The target is a FAS1-like dehydratase domain-containing protein from a Dehalococcoidia bacterium.

Target sequence: MSEKPIISDEFKDKTGVALELGVYEIEKGMLQKFARAIDDPNPLWETIAPPIFIVTIGGEQFGEKLITPMFQDGLLHGSTELEFFQPVRPGDKITVTGKIASIRERSRMAFVTFEISYTNQKHELVARCQQTMIAYHTEKAKND

Starting nanobody, numbered sequentially along the chain: EVQLVESGGGLVQAGGSLRLSCVASGISLSYNVLAWYRQPPGNERDWVATIVMFFRFYADSVKGRFTVSRDNAKNTLYLQMNSLEPEDTATYYCWDFNKDIWGQGTLVTVSS

Structure prediction before any mutation:
């Protein structure tokens, strides 16, 4: 009797394989709107992006291409780590790529860490995000 | 077509807690930049909290007492409000940065 795996082998085989999530041109208007959204009036944000801005791009594609196909049941956010290497400015074109960095199954849970990389038009890494999700089956609550 | 609907407001005594919900229809809230604002009676709308992915930002007046969170499976944004004070009395609105749309608001009244 095999139990249904929380993460299908298809995704385990794709660990380490980068997927392009999109290419985004950074506009001054985007930065101004974002600064208002976090109530940060620093005039520097007119000329460079606040570091955290980078995570606002590519999220829909990350959800559609990596999260939704992989997780069919219970899902929790475990952690997010973000590293910044270079400033982002209006006019930059940022390529967002995502990959499964690791899958660890323990008991009735799977810990899936994604790595999201942000690179500019000069092929330089400007930021990196590691996001860990925790997947589990919800069916057992019904039988208790 | 896109709507945000807040709920969970009401009357609560000072020191109490309340959890607000903002449910979206017609759009996914996953990975959007979402915020809570509040409008005290007779005043302008003030920023309360913003969630960017899983990063959370708070106005100084609510830090340590309020927590913003998101449940992507339920397409819902939450605001957990603890240690409530009469100054927290306001209509609370959720806002989606990406679509620039607001909910209709839910009234919170904190009595002394």
């Amino acid at each position: 009797m095999s139990e249904k795996p929380i993460i299908s082998d298809e995704f385990k085989d794709k660990t380490g394989v980068a997927l392009e999530l999109g290419v985004y041109e950074i506009e001054k208007g985007m930065l101004q709107k974002f600064a208002r959204a976090i109530d940060d009036p620093n005039p520097l944000w007119e000329t460079i992006a606040p570091p955290i801005f980078i995570v606002t791009i590519g999220g829909e594609q990350f959800g559609e291409k990596l999260i939704t196909p992989m997780f069919q049941d219970g899902l929790l956010h475990g952690s997010t780590e973000l590293e910044f290497f270079q400033p982002v400015r209006p006019g930059d074109k940022i390529t967002v790529t995502g990959k499964i960095a690791s899958i660890r199954e323990r008991s009735r849970m799977a810990f899936v860490t994604f790595e999201i990389s942000y690179t500019n038009q000069k092929h330089e890494l400007v930021a990196r995000c590691q996001q860990t999700m925790i997947a589990y089956h919800t069916e057992k609550a019904k039988n208790d | 077509e896109v709507q945000l609907v807040e709920s969970g407001g009401g009357l609560v005594q000072a020191g109490g807690s309340l959890r607000l919900s903002c449910v979206a229809s017609g759009i996914s809230l996953s990975y959007n930049v979402l915020a809570w604002y509040r409008q005290p009676p007779g005043n302008e709308r003030d920023w309360v909290a913003t969630i960017v992915m899983f990063f959370r930002f708070y106005a100084d007046s609510v830090k340590g007492r309020f927590t913003v969170s998101r449940d992507n499976a339920k397409n819902t944004l939450y605001l957990q409000m603890n240690s409530l004070e009469p100054e927290d009395t306001a209509t609370y609105y959720c806002w989606d940065f990406n679509k620039d749309i607001w909910g209709q608001g839910t009234l919170v009244t904190v009595s002394s």

All structures and outcomes here are computed predictions, not laboratory measurements.

## Round 1: Y31N, V52W

In CDR1, Y31 lies against target G59, F62, G63 and I67. In CDR2, V52 touches target F34. The variant's predicted grip is looser than the starting design's. No reliable pose emerges, so neither the lost ring nor the added bulk can be singled out.

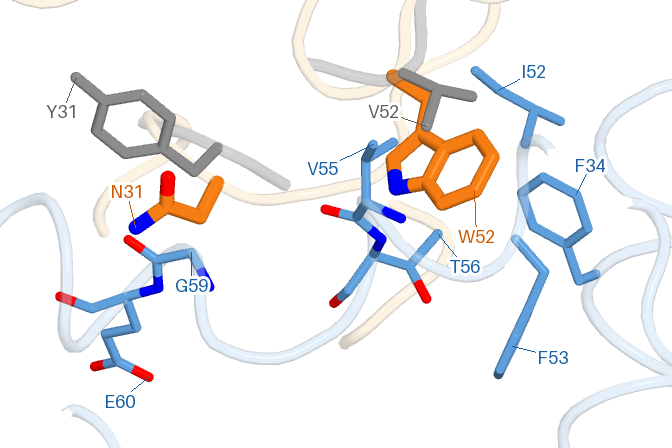
Y31N and V52W laid onto the earlier pose near target F34 and G59, with old side chains gray, new ones orange and target residues blue. Only one of the repeated predictions is pictured each time, with dashes for its possible hydrogen bonds; the discussion ignores those that don't recur across predictions.

## Round 2: T50L, V52Y

CDR2's T50 hydrogen-bonds to the backbone of target A37, while V52 meets target F34. The predicted result is a loss relative to the running best. The placement is again uncertain. Leucine cannot make threonine's hydrogen bond, and tyrosine may be too large for its site.

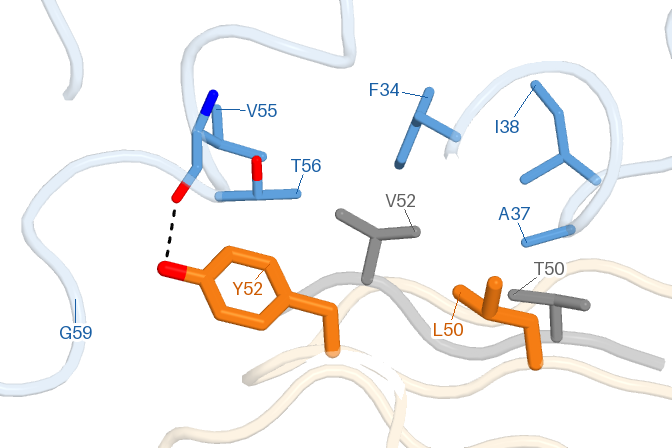
T50L and V52Y near target F34, A37 and I38.

## Round 3: V33Q, M53L

CDR1's V33 contacts target T56, and CDR2's M53 contacts target V55 and Q131. Predicted binding moves downward. Without a dependable pose the cause is unresolved, and the starting design remains the running best.

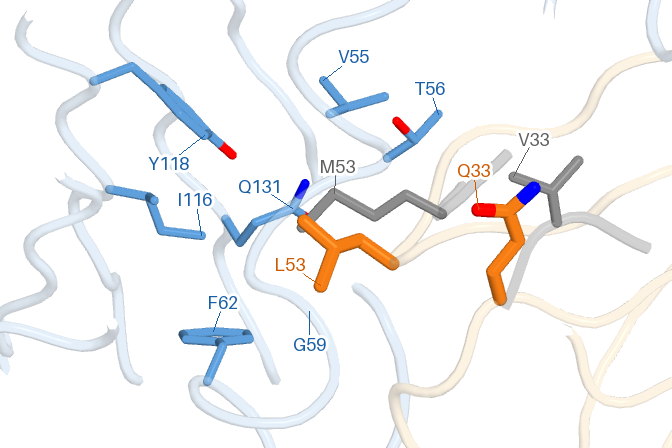
V33Q and M53L near target V55, T56 and Q131.

## Round 4: S30F, Y31N

CDR1's S30 has no lasting contact, while Y31 covers target G59, F62, G63 and I67. The modelled grip is tighter, and both edits carry forward. F30 packs against target F62, I67, Q131 and M133, and N31 hydrogen-bonds to target Q131. The new ring seems to take over the hydrophobic patch, which may explain why Y31N is tolerated here.

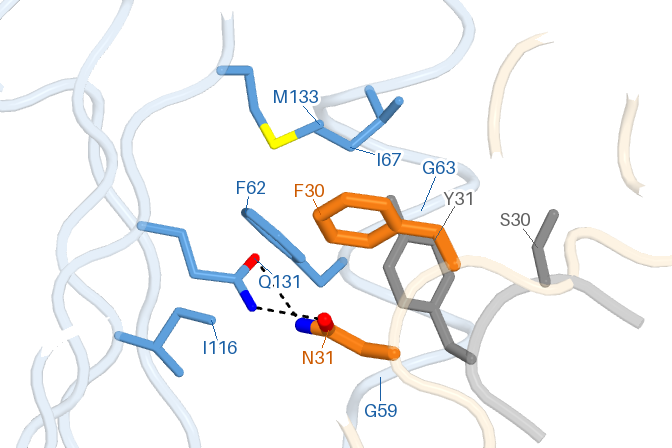
S30F and Y31N near target F62, I67, Q131 and M133.

## Round 5: S28N, F55I, R56K, K99H

CDR1's S28 grazes target G63. In CDR2, F55 meets target I52 and R56 has no regular partner. CDR3's K99 forms a salt bridge with target E60.

The predicted result is a gain, and all four edits are kept. N28 brushes target E60, G63, E64 and T68, I55 retains the contact with target I52, and K56 stays free. H99 hydrogen-bonds to target E60, and binder D100 gains a salt bridge to target K33. Credit cannot be divided among the edits.

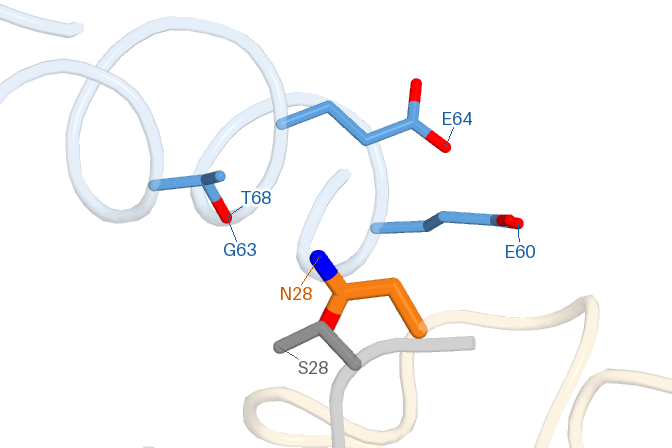
S28N near target E60, G63, E64 and T68.

## Round 6: N32G

CDR1's N32 only skims target E60. Predicted binding moves upward, and the edit stays. G32 makes no stable contact, but binder N28 gains a backbone hydrogen bond to target E60 and packs against target E64, while binder D100 loses its salt bridge. Glycine's flexibility may let the loop settle against the helix.

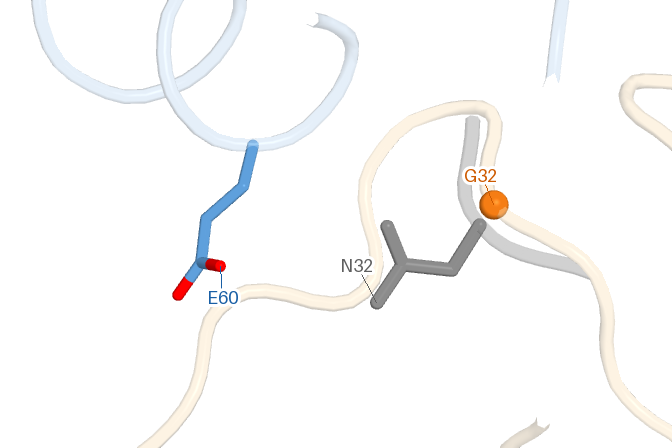
N32G beside target E60.

## Round 7: N31I, T50W

Binder N31 hydrogen-bonds to target Q131, and binder T50 to the backbone of target A37. The predicted grip is far looser than before. No trustworthy pose results. Both edits replace a small polar group with hydrophobic bulk, probably forfeiting those bonds.

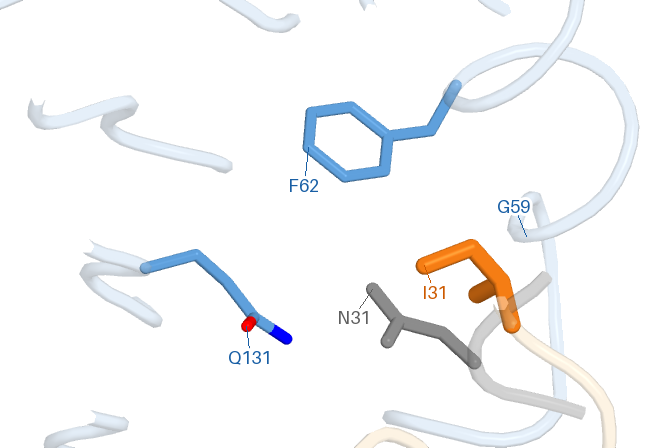
N31I near target G59, F62 and Q131.

## Round 8: N31H, T50K

The same binder residues change, with their bonds to target Q131 and A37 at stake. The prediction is a large loss relative to the running best, and the pose is unresolved. Both replacements can donate hydrogen bonds, so size and geometry may matter as well as polarity.

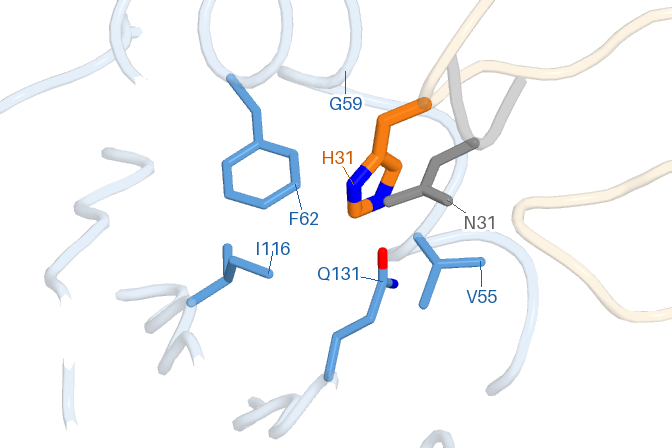
N31H near target G59, F62 and Q131.

## Round 9: F30S, V33H, V52M, F54L

Binder F30 covers target F62, G63, I67 and M133. V33 touches target F34 and T56, V52 touches target F34, and CDR2's F54 rests on target H77.

Predicted binding falls steeply. S30 keeps target G63 and hydrogen-bonds to target T68, H33 bonds to the backbone of target T56, M52 reaches target F34 and T56, and L54 meets target H77 and Q131. These contacts apparently cannot make up for the uncovered hydrophobic patch and binder N28's lost hold on the helix.

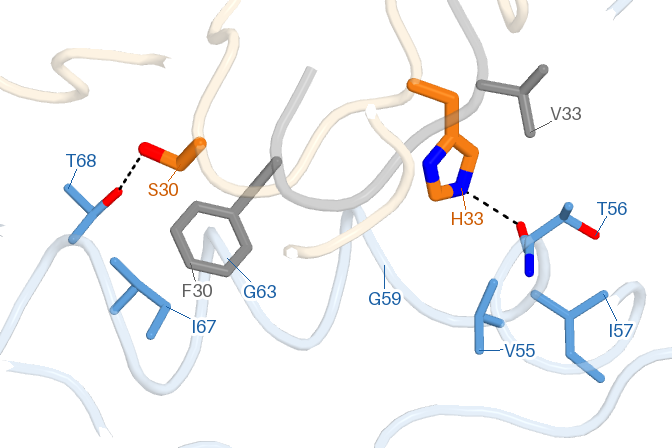
F30S and V33H near target T56, G63, I67 and T68.

## Round 10: N28T, F30S, V52F, F54G

Binder N28 holds target E60 and E64, F30 covers the patch around target F62, V52 meets target F34, and F54 meets target H77. The modelled grip is much looser. No credible pose remains. Losing two rings and crowding binder position 52 could both contribute.

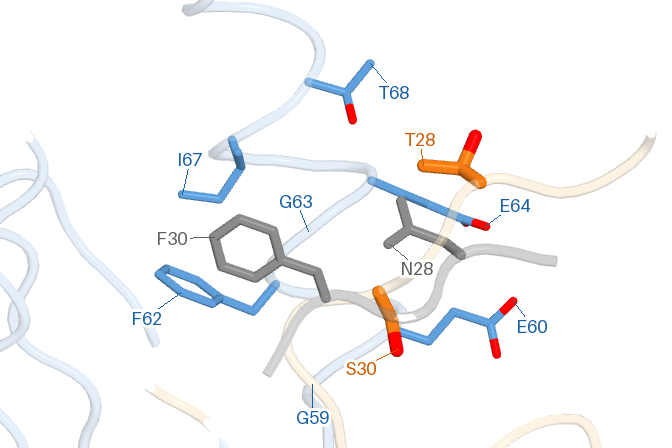
N28T and F30S near target E60, F62, E64 and I67.

## Round 11: N28S, F30D

Binder N28 lies along target E60 and E64, with F30 on the neighbouring hydrophobic patch. The predicted result is a heavy loss. S28 has no persistent contact, and D30 only grazes target I67. A carboxylate likely suits neither the nonpolar surface nor the nearby glutamates.

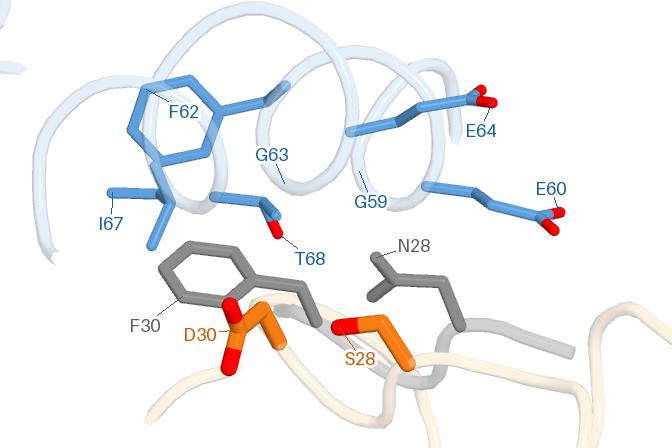
N28S and F30D near target E60, F62, E64 and I67.

## Round 12: F57Q

CDR2's F57 packs against target I38. Predicted binding drops sharply. Q57 hardly reaches that isoleucine. This lone edit suggests that the ring's nonpolar packing matters greatly, despite its small footprint.

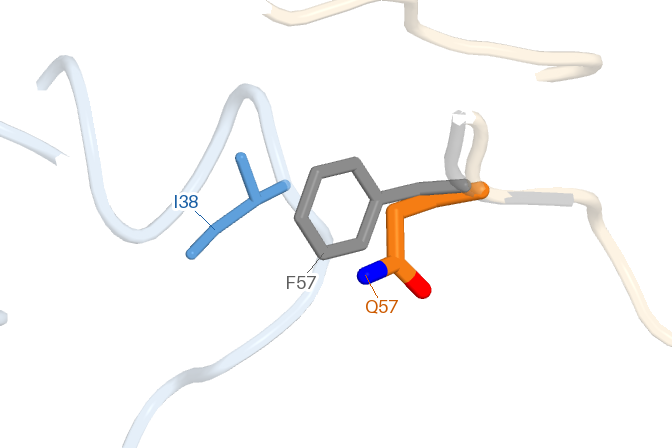
F57Q beside target I38.

## Round 13: F30S, F54E

Binder F30 sits on the patch around target F62, and F54 on target H77. The predicted grip is far looser. S30 loses its hold, and binder N28 slips from target E60 and E64. E54 hydrogen-bonds to target H77, evidently too little to offset two missing rings.

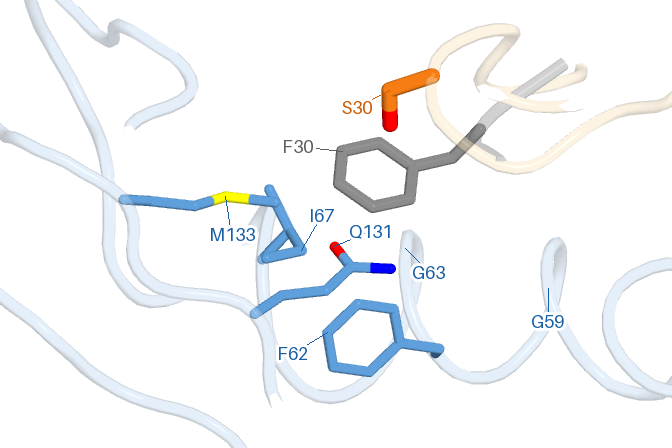
F30S near target F62, I67 and M133.

## Round 14: V33I, N98W

Binder V33 touches target F34 and T56, and CDR3's N98 hydrogen-bonds to the backbone of target T56. The predicted result is a gain, and both edits carry forward. I33 adds target F53, while W98 spreads across target M30, F53, T56 and I57. Binder N28 also gains hydrogen bonds to target T68 and the backbone of G63. Broader hydrophobic burial plausibly outweighs the lost bond.

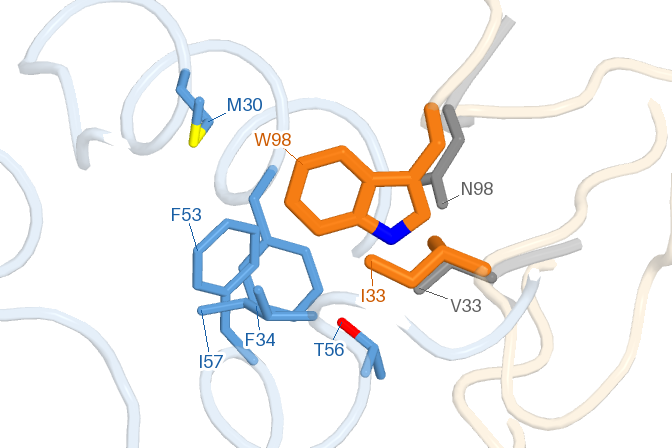
V33I and N98W near target M30, F34, F53, T56 and I57.

## Round 15: I33S, F97Q

Binder I33 contacts target F34, F53 and T56. CDR3's F97 packs against target K33, F34 and F53, and its backbone hydrogen-bonds to that lysine. Predicted binding moves sharply downward. S33 just brushes target A37 and T56, while Q97 meets target K33, F34 and A37 without the backbone bond. Both lose target F53, suggesting that this aromatic region needs nonpolar partners.

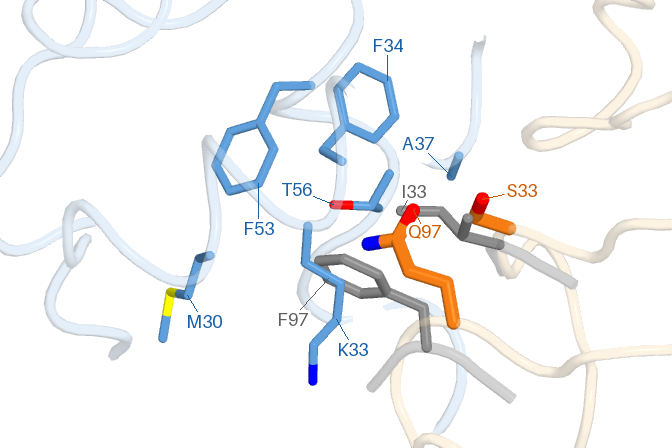
I33S and F97Q near target K33, F34, F53 and T56.

## Round 16: F30M, I55L

Binder F30 touches target F62, G63, I67, Q131 and M133, and I55 touches target I52. The modelled grip is about as tight as before, and the running best stands. M30 keeps all those partners except Q131, and L55 still meets target I52. Hydrophobic bulk seems sufficient here, even without a ring.

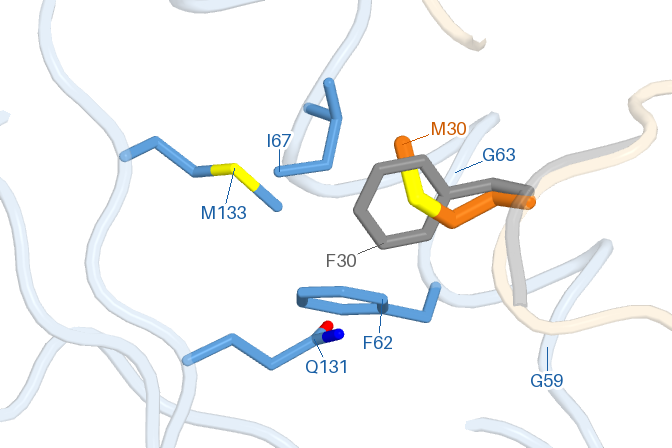
F30M near target F62, I67, Q131 and M133.

## Round 17: I33V, F54D

Binder I33 contacts target F34, F53 and T56, and F54 lies on target H77. The predicted result is a loss relative to the running best. V33 no longer reaches target F53, and D54 trades ring packing for a hydrogen bond to target H77. Either reduction in nonpolar contact could be responsible.

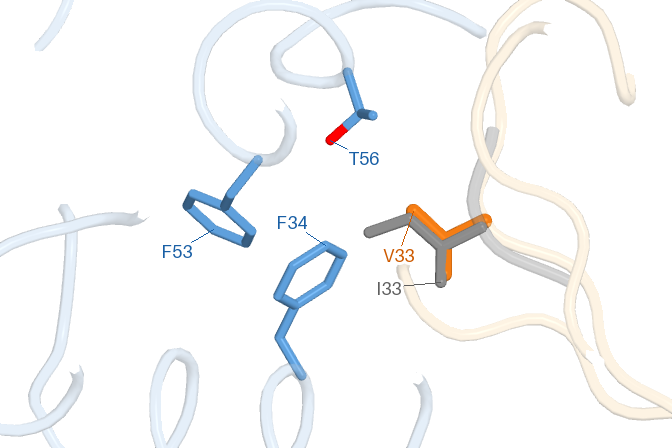
I33V near target F34, F53 and T56.

## The final design

The overall best comes from round 14 and carries S28N, S30F, Y31N, N32G, V33I, F55I, R56K, N98W and K99H. It is predicted to bind far better than the start, with a confidently modelled interface.

Final sequence: EVQLVESGGGLVQAGGSLRLSCVASGINLFNGILAWYRQPPGNERDWVATIVMFIKFYADSVKGRFTVSRDNAKNTLYLQMNSLEPEDTATYYCWDFWHDIWGQGTLVTVSS

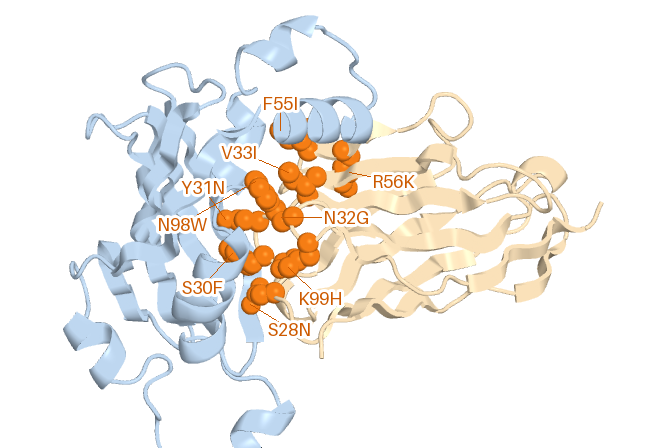
The final complex, target pale blue and binder pale orange, with side chains that differ from the start as orange spheres.

## What this target wants

The predictions favor broad hydrophobic coverage. That means phenylalanine or methionine at binder position 30 for target F62, I67 and M133, and binder I33, F97 and W98 around target F34, F53 and T56. They also favor binder F57 against target I38, F54 against target H77, and isoleucine or leucine at binder position 55 against target I52.

Compact polar residues complete the modelled interface: binder N28 and H99 at target E60, N31 at target Q131, and T50 at the backbone of target A37. Glycine is favored at binder position 32.

The predictions discourage polar or charged replacements at the hydrophobic positions, even those that gain a hydrogen bond, and larger side chains at binder positions 50 and 52. Only N32G and F57Q are tested alone, so the other preferences are inferred from combined edits.